Side-chain replacements in a minibinder designed against dUTP diphosphatase

The starting design was an 88-residue minibinder that lay with one of its strands along an exposed stretch of the target, dUTP diphosphatase, while neighboring strands, loops and helices made contacts on either side. All structures and binding outcomes described here were computed predictions, and none was measured experimentally.

Target sequence: MRPQRQYHNDAGFDLSTKMPVLIYPGEVIYVATGYYPDKHDIPDGSVGLVFARSSLSKKGLLLANSVGVIDAGYEGEVLVPLWNMSKDTPVVLEEHERIAQIVIVKLEGTSALYAQPPVQAGERGKGGFGSTGKVN

Starting binder sequence: MKFDEEVGILLVDFDGYNFGVAADGRIFQTAFSSPAKNFLEALELAEKHESEFREFFFKYFPKATEKDFEKVMKNIRKQKEELKEELQ

In silico complex, binder last:
């Protein structure tokens, strides 16, 4: 499912649920979007940032990770972790309900942080959400 | 199995693997079925125990029809195939 913009000059591309979702109070769910980035969707030197849509807070939902960071070369499904912050109200999301948006941002490649060799060689692939462990 | 009257969803649970169903044949991702492997297992168990699942479905959705349950099973099989492709 390729993300789409509502208007030509919008920075964000909509991410939607792949199927209906049920979220109980206090739960965090990694919502499937059906979006697998093409190698050209997030080019080298860029990052995908996933933000909540404003409608989530009206349903008592927040992004559990604040902002999703999708590295260039990520080939897995983009998952949206939603937290139901209510005490007693389950939330139902319908199939193809818009829940988040992805913005592609160019990195400041001249930062000295990028001069350091990475801890792991090669590319990330389909690894996500803690795939590299808790500590490096 | 648990029925959530507030939202009209039956939590189908075999061996601790669960997903949701509604009377109209929709199936729902849950927190437990968020990981694709868990969801696939939940769907496989519901299929394996279809007779028991069917009994609970009509217990909690007494106005549902055989066509509604057939739609549930069709949606289960469709979602299983999609999950198997994702897990390759």

At the center of the interface, Q29 in the binder's fourth strand paired its backbone with target P20 and L22, hydrogen-bonded to the backbone of target Y30, and rested against target M19 and I29. Binder V7, I9 and F28 covered a nonpolar patch formed by target P20, V21, L22, P90 and V92. Binder D4 and L11 met target Y24, binder I27 and F39 met target M19, and the binder's third helix reached target K18, Y36 and E77. Each step below was made on the best design up to that point, called the parent, and compared with it. All replacements were in the binder.

Step 1 combined I27→T, T30→V and F39→M. I27 in the fourth strand and F39 in the first helix had both leaned on target M19, while the loop residue T30 only grazed target L22 and I29. The calculation strongly disfavored the variant. No reliable pose emerged, so its contacts could not be read. Loss of nonpolar cover around target M19 was a possible cause, but no single replacement could be blamed.

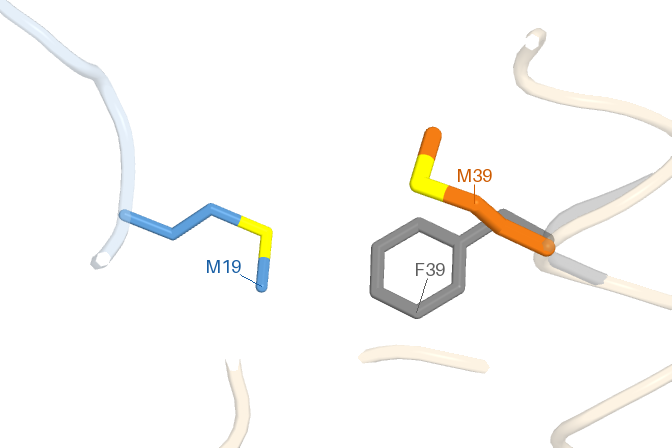
F39→M near target M19, with the variant laid onto the parent's pose; in close-ups the old side chain is gray, the new one orange and target residues blue. Throughout, dashed lines are the polar contacts of just the one model drawn; the text goes by what most predictions agree on, which may be fewer bonds.

Step 2 made the single replacement E86→Q in the third helix. The glutamate had formed a salt bridge with target K18 and touched target Y36, while lying close to the like charge of target E77. The change was predicted to strengthen binding, and the variant became the parent. Q86 stayed against target Y36 and hydrogen-bonded to both it and target E77. An amide is uncharged and can donate hydrogen bonds, so it probably turned a repulsion into an attraction worth more than the lost salt bridge.

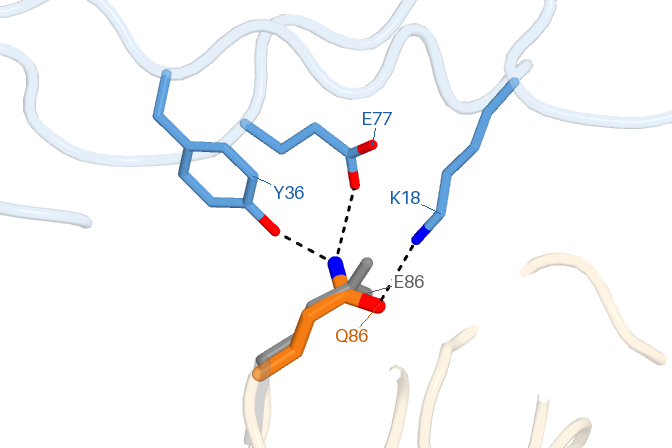
E86→Q with target K18, Y36 and E77.

Step 3 altered three consecutive residues with F28→Y, Q29→M and T30→R. F28 had lain on target P20 and V21, Q29 had made the central hydrogen bonds, and T30 had been at the margin of target L22 and I29. This set was predicted to be highly deleterious. M29 kept the backbone pairing but lost the side-chain bond to target Y30, and binder D4, E6 and I27 each lost a contact. There were also gains, as Y28 reached target V92 and R30 formed a salt bridge with target E27. These apparently did not compensate, and the missing glutamine amide was one plausible reason among several.

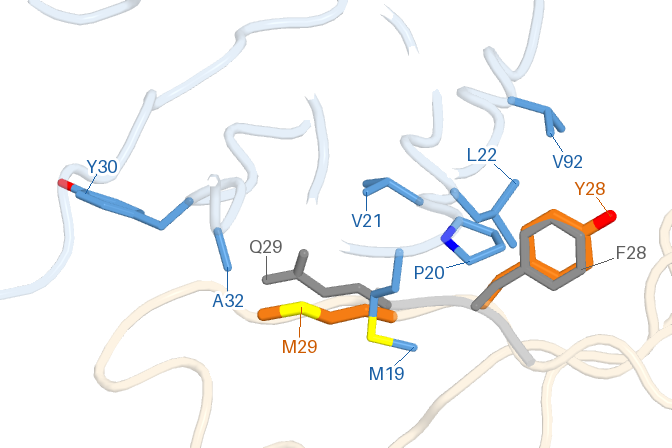
Q29→M and F28→Y with target M19, P20, V21, L22, Y30, A32 and V92.

In step 4, F39→Y added a hydroxyl to the ring that rested on target M19. Binding was predicted to weaken. Y39 still touched target M19, now joined by binder Q79, but binder I27 lost that contact and binder R26 left target P20. The larger, more polar ring may have disturbed the seating of the fourth strand.

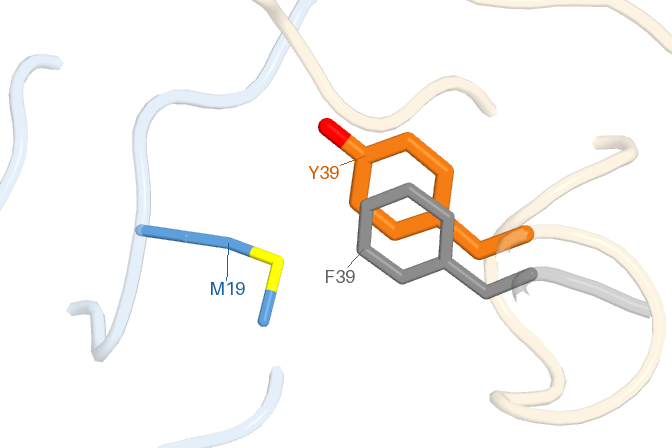
F39→Y beside target M19.

Step 5 paired D4→E in the first strand with E6→I in the following loop. D4 had touched and hydrogen-bonded to target Y24, and E6 had lain against target P90. The pair was disfavored by the calculation. The binder shifted, leaving E4 without a steady partner and I6 on target L22. Binder F3 and Y17 found new contacts, but binder V7 and I9 lost theirs on the nonpolar patch. Either the longer acid or the new hydrophobic side chain could have prompted the move.

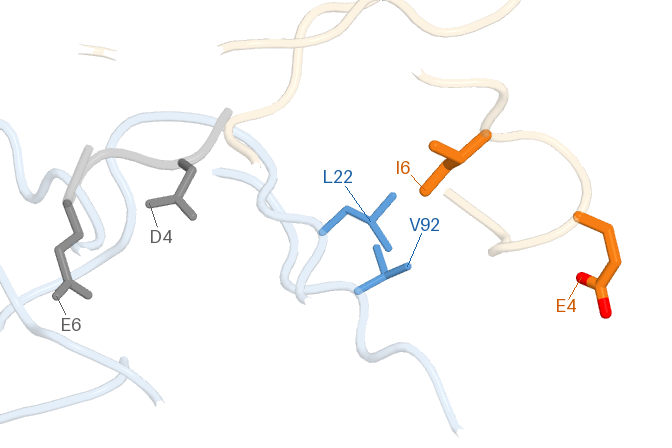
E6→I and D4→E with target L22 and V92, the parent laid onto the new pose.

Step 6 placed arginines in two loops through E6→R and A31→R, where the old residues had touched target P90 and E27, respectively. The combination was predicted to be beneficial and was carried forward. R6 retained the contact with target P90 and added a hydrogen bond to the backbone of target D88, while R31 lay across target E27 and I29. Arginine offers a long aliphatic stem and a positive tip, which plausibly suited these sites where nonpolar and acidic residues adjoin. The two contributions were not separated.

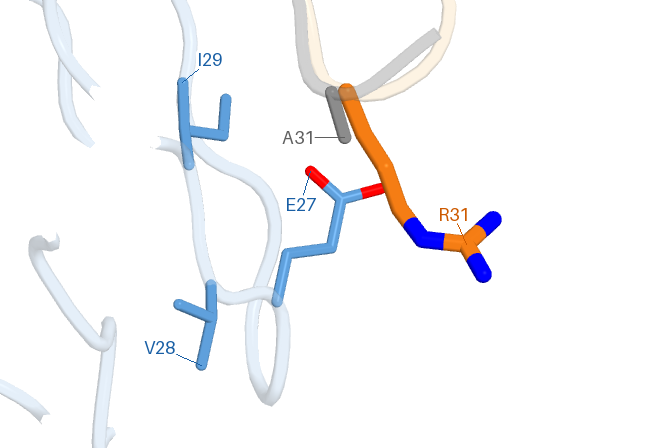
A31→R with target E27, V28 and I29.

Step 7 introduced E5→P, G8→N and F28→V. Neither E5 in a loop nor G8 in the second strand had a persistent target contact, whereas F28 covered target P20, V21 and V92. The predicted effect was neutral, and the parent was retained. P5 and N8 likewise made no lasting contact. V28 touched target P20, V21 and L22, and binder V7 also reached target L22, suggesting an even exchange of nonpolar contacts.

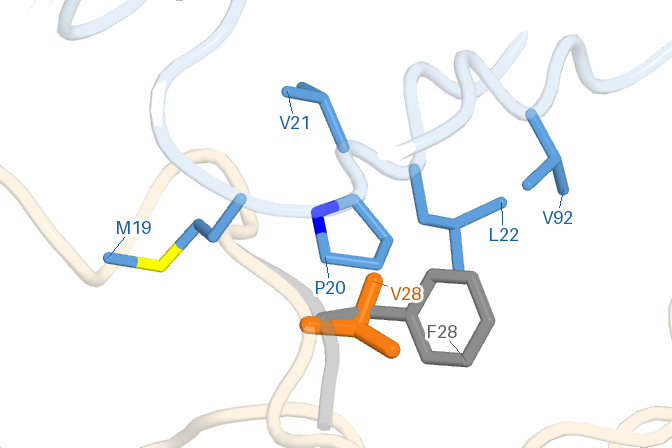
F28→V with target M19, P20, V21, L22 and V92.

Step 8 applied F28→V alone, again removing the ring from target P20, V21 and V92. The calculation neither favored nor disfavored it, and it was not kept. The same contacts with target L22 appeared, along with a salt bridge between binder E82 and target K18. An aromatic ring thus seemed unnecessary here, perhaps because valine suits a strand and still covers the patch.

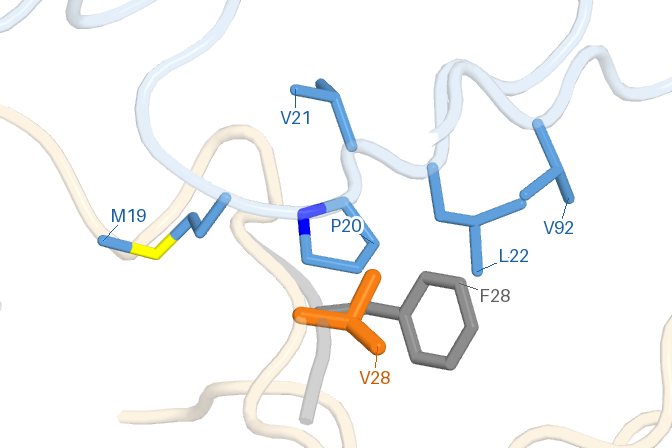
F28→V as a single replacement, with target M19, P20, V21, L22 and V92.

Step 9 brought together G8→N, R26→S and F28→V. R26 in the fourth strand had formed a salt bridge with target E94, G8 had no stable partner, and F28 lay on the nonpolar patch as before. The calculation favored this variant, which became the parent with all three replacements. S26 settled against target P20, and the contacts seen in step 8 returned, although the bridge to target E94 and the bond from binder R6 to target D88 were lost. Since the other two replacements had appeared in neutral variants, R26→S was the likeliest contributor, but it was never tested alone. A small side chain may have let the strand fit more closely at target P20.

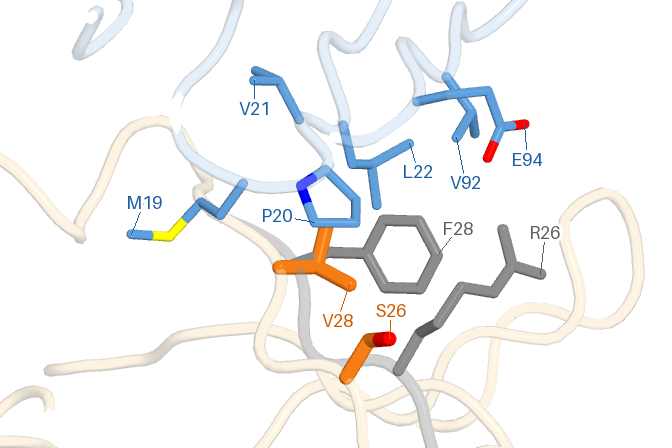
F28→V and R26→S with target M19, P20, V21, L22, V92 and E94.

Step 10 restored three starting residues through R6→E, R31→A and Q86→E. In the parent, R6 touched target P90, R31 spanned target E27 and I29, and Q86 hydrogen-bonded to target Y36. The reversal was predicted to weaken binding greatly. E6 still met target P90, but A31 only brushed its surroundings, and E86 touched target Y36 without the hydrogen bond. Reduced packing and a more negative binder facing target E27, E77 and D88 offered an explanation consistent with steps 2 and 6.

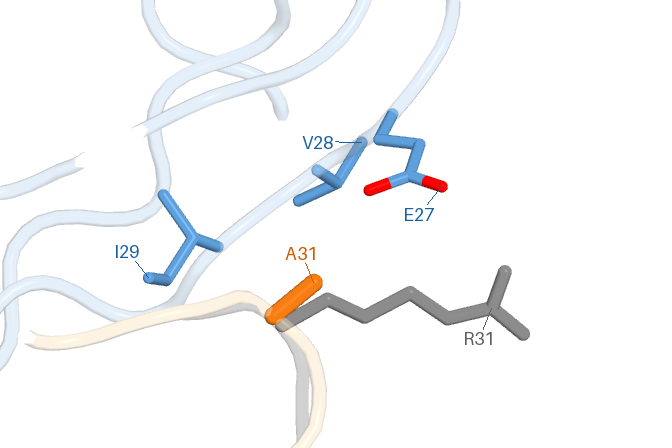
R31→A with target E27, V28 and I29.

Step 11 enlarged three side chains with I27→F, V28→L and F39→Y. I27 had made only glancing contact with target M19 and P20, V28 had covered target P20, V21 and L22, and F39 had rested on target M19. The result was strongly disfavored by the calculation. In a shifted pose, F27 scarcely reached the target, L28 lost target V21, and Y39 left target M19. Binder D4 and R6 also came away from target Y24 and P90, while binder Y17 and T30 gained contacts. The added bulk probably did not fit the original arrangement, and F39→Y had already been disfavored alone.

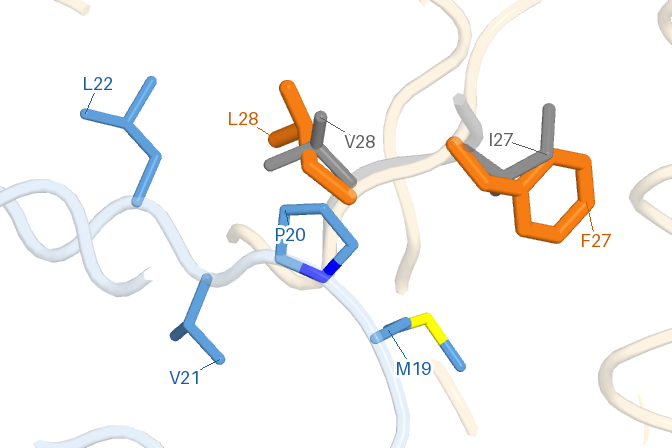
V28→L and I27→F with target M19, P20, V21 and L22.

Step 12 combined L11→I in the second strand with A22→M in the third. L11 had lain against target Y24, and A22 had no regular contact. Predicted binding was essentially unchanged, so the parent stood. I11 largely withdrew from target Y24, while M22 reached target P20 and binder Q86 settled against target Y36. These changes either offset one another or mattered little.

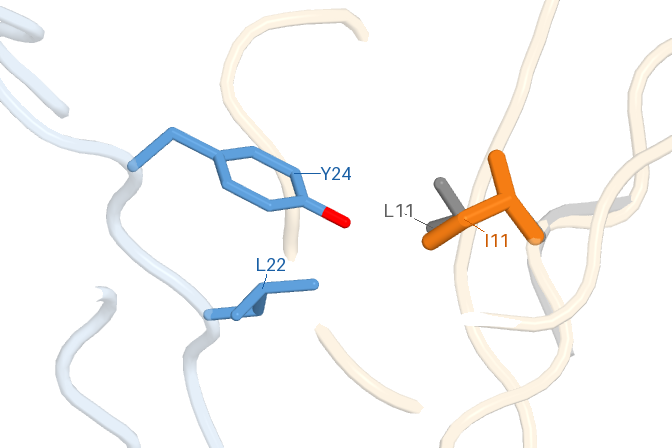
L11→I with target L22 and Y24.

Step 13 made P35→E in a loop and K74→R in the third helix, where neither original residue had steadily touched the target. The pair was predicted to be neutral and was not adopted. Both new side chains also stayed clear of the interface, which probably explained the outcome, although binder Q29 lost its contact with target I29.

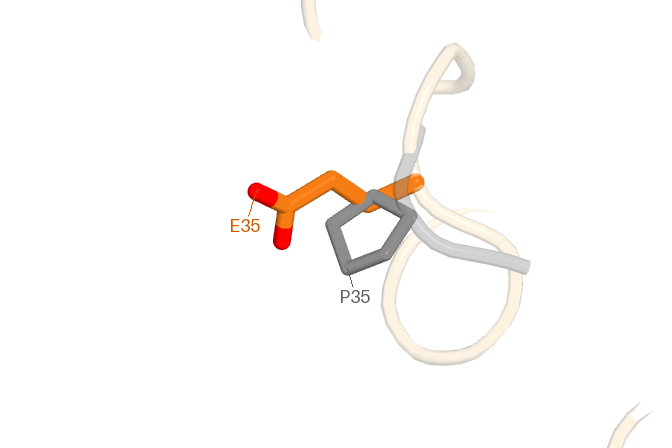
P35→E, with no target residue near enough to be drawn.

Step 14 comprised L11→I, Q79→E and Q86→E. L11 had touched target Y24, Q79 in the third helix had skimmed target K18 and M19, and Q86 had hydrogen-bonded to target Y36. The calculation showed no clear preference, and the parent remained. I11 again made only faint contact, and E86 was back near the negative charge of target E77, but E79 formed a salt bridge with target K18 and lay against target M19. That gain may have balanced the cost of glutamate at position 86.

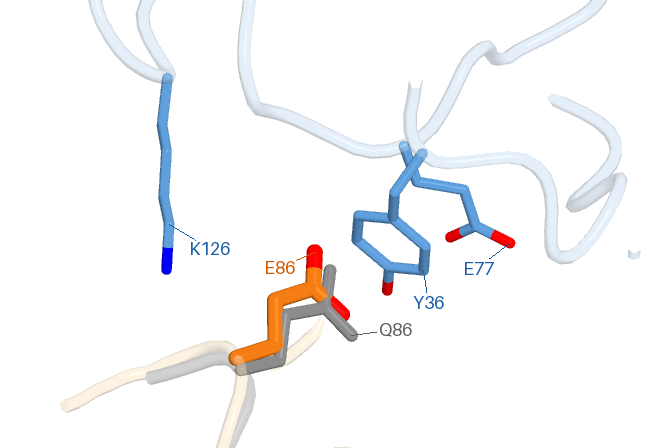
Q86→E with target Y36, E77 and K126.

Step 15 introduced I9→P, L11→K and Q29→V. In the second strand, I9 had covered target L22 and V92, and L11 had met target Y24. Q29 had touched target M19, V21 and I29 and hydrogen-bonded to the target backbone at P20, L22, Y30 and A32. These replacements were predicted to be severely deleterious, and the binder could not be placed with confidence. Proline interrupts strand hydrogen bonding, lysine adds charge in place of a nonpolar group, and valine lacks glutamine's reach and amide, so any of them could have contributed.

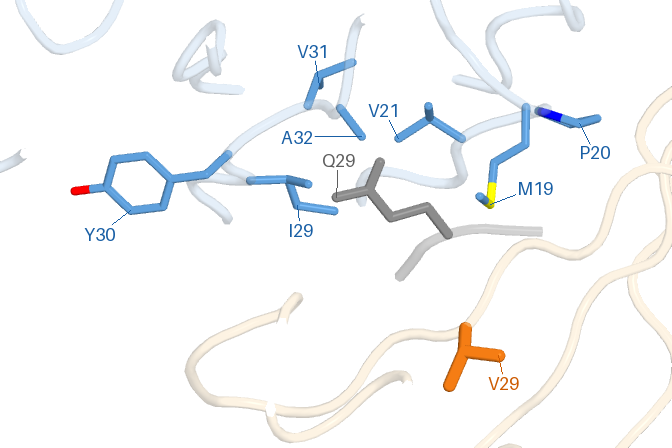
Q29→V laid onto the parent's pose, with target M19, P20, V21, I29, Y30, V31 and A32.

Step 16 made L11→I alone, changing the branching of the side chain that lay on target Y24. It was predicted to be neutral and was not carried forward. I11 only grazed target L22 and Y24, as in steps 12 and 14, which suggested that close contact from this position contributed little.

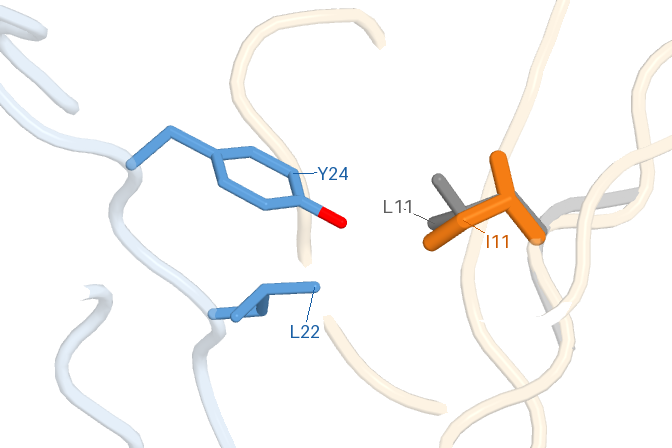
L11→I as a single replacement, with target L22 and Y24.

The best design overall was the one from step 9, carrying E6→R, G8→N, R26→S, F28→V, A31→R and E86→Q. The calculation strongly favored it over the starting design, and its interface was predicted with confidence.

Final binder sequence: MKFDERVNILLVDFDGYNFGVAADGSIVQTRFSSPAKNFLEALELAEKHESEFREFFFKYFPKATEKDFEKVMKNIRKQKEELKEQLQ

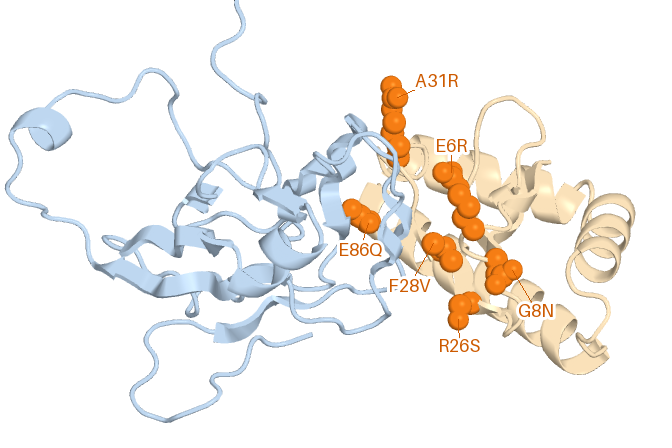
The final complex, with the target pale blue, the binder pale orange and the side chains that differ from the start as orange spheres.

Taken together, the predictions favored a binder strand paired with target P20 and L22, with glutamine at binder position 29 bonding to the backbone of target Y30 and A32. Nonpolar side chains at binder positions 7, 9 and 28 covered the adjacent patch, where valine served as well as phenylalanine at 28. Binder D4 on target Y24 and binder F39 on target M19 flanked this center. At the edges, the predictions favored a neutral amide at binder position 86 near target Y36 and E77 and, as parts of combined replacements, arginines at 6 and 31 and a small residue at 26. They tolerated isoleucine at 11 and the changes tried away from the interface. They disfavored tyrosine at 39, combinations that added bulk around target M19 and P20 or removed binder D4 or Q29, and uncompensated negative charge near the target's acidic residues.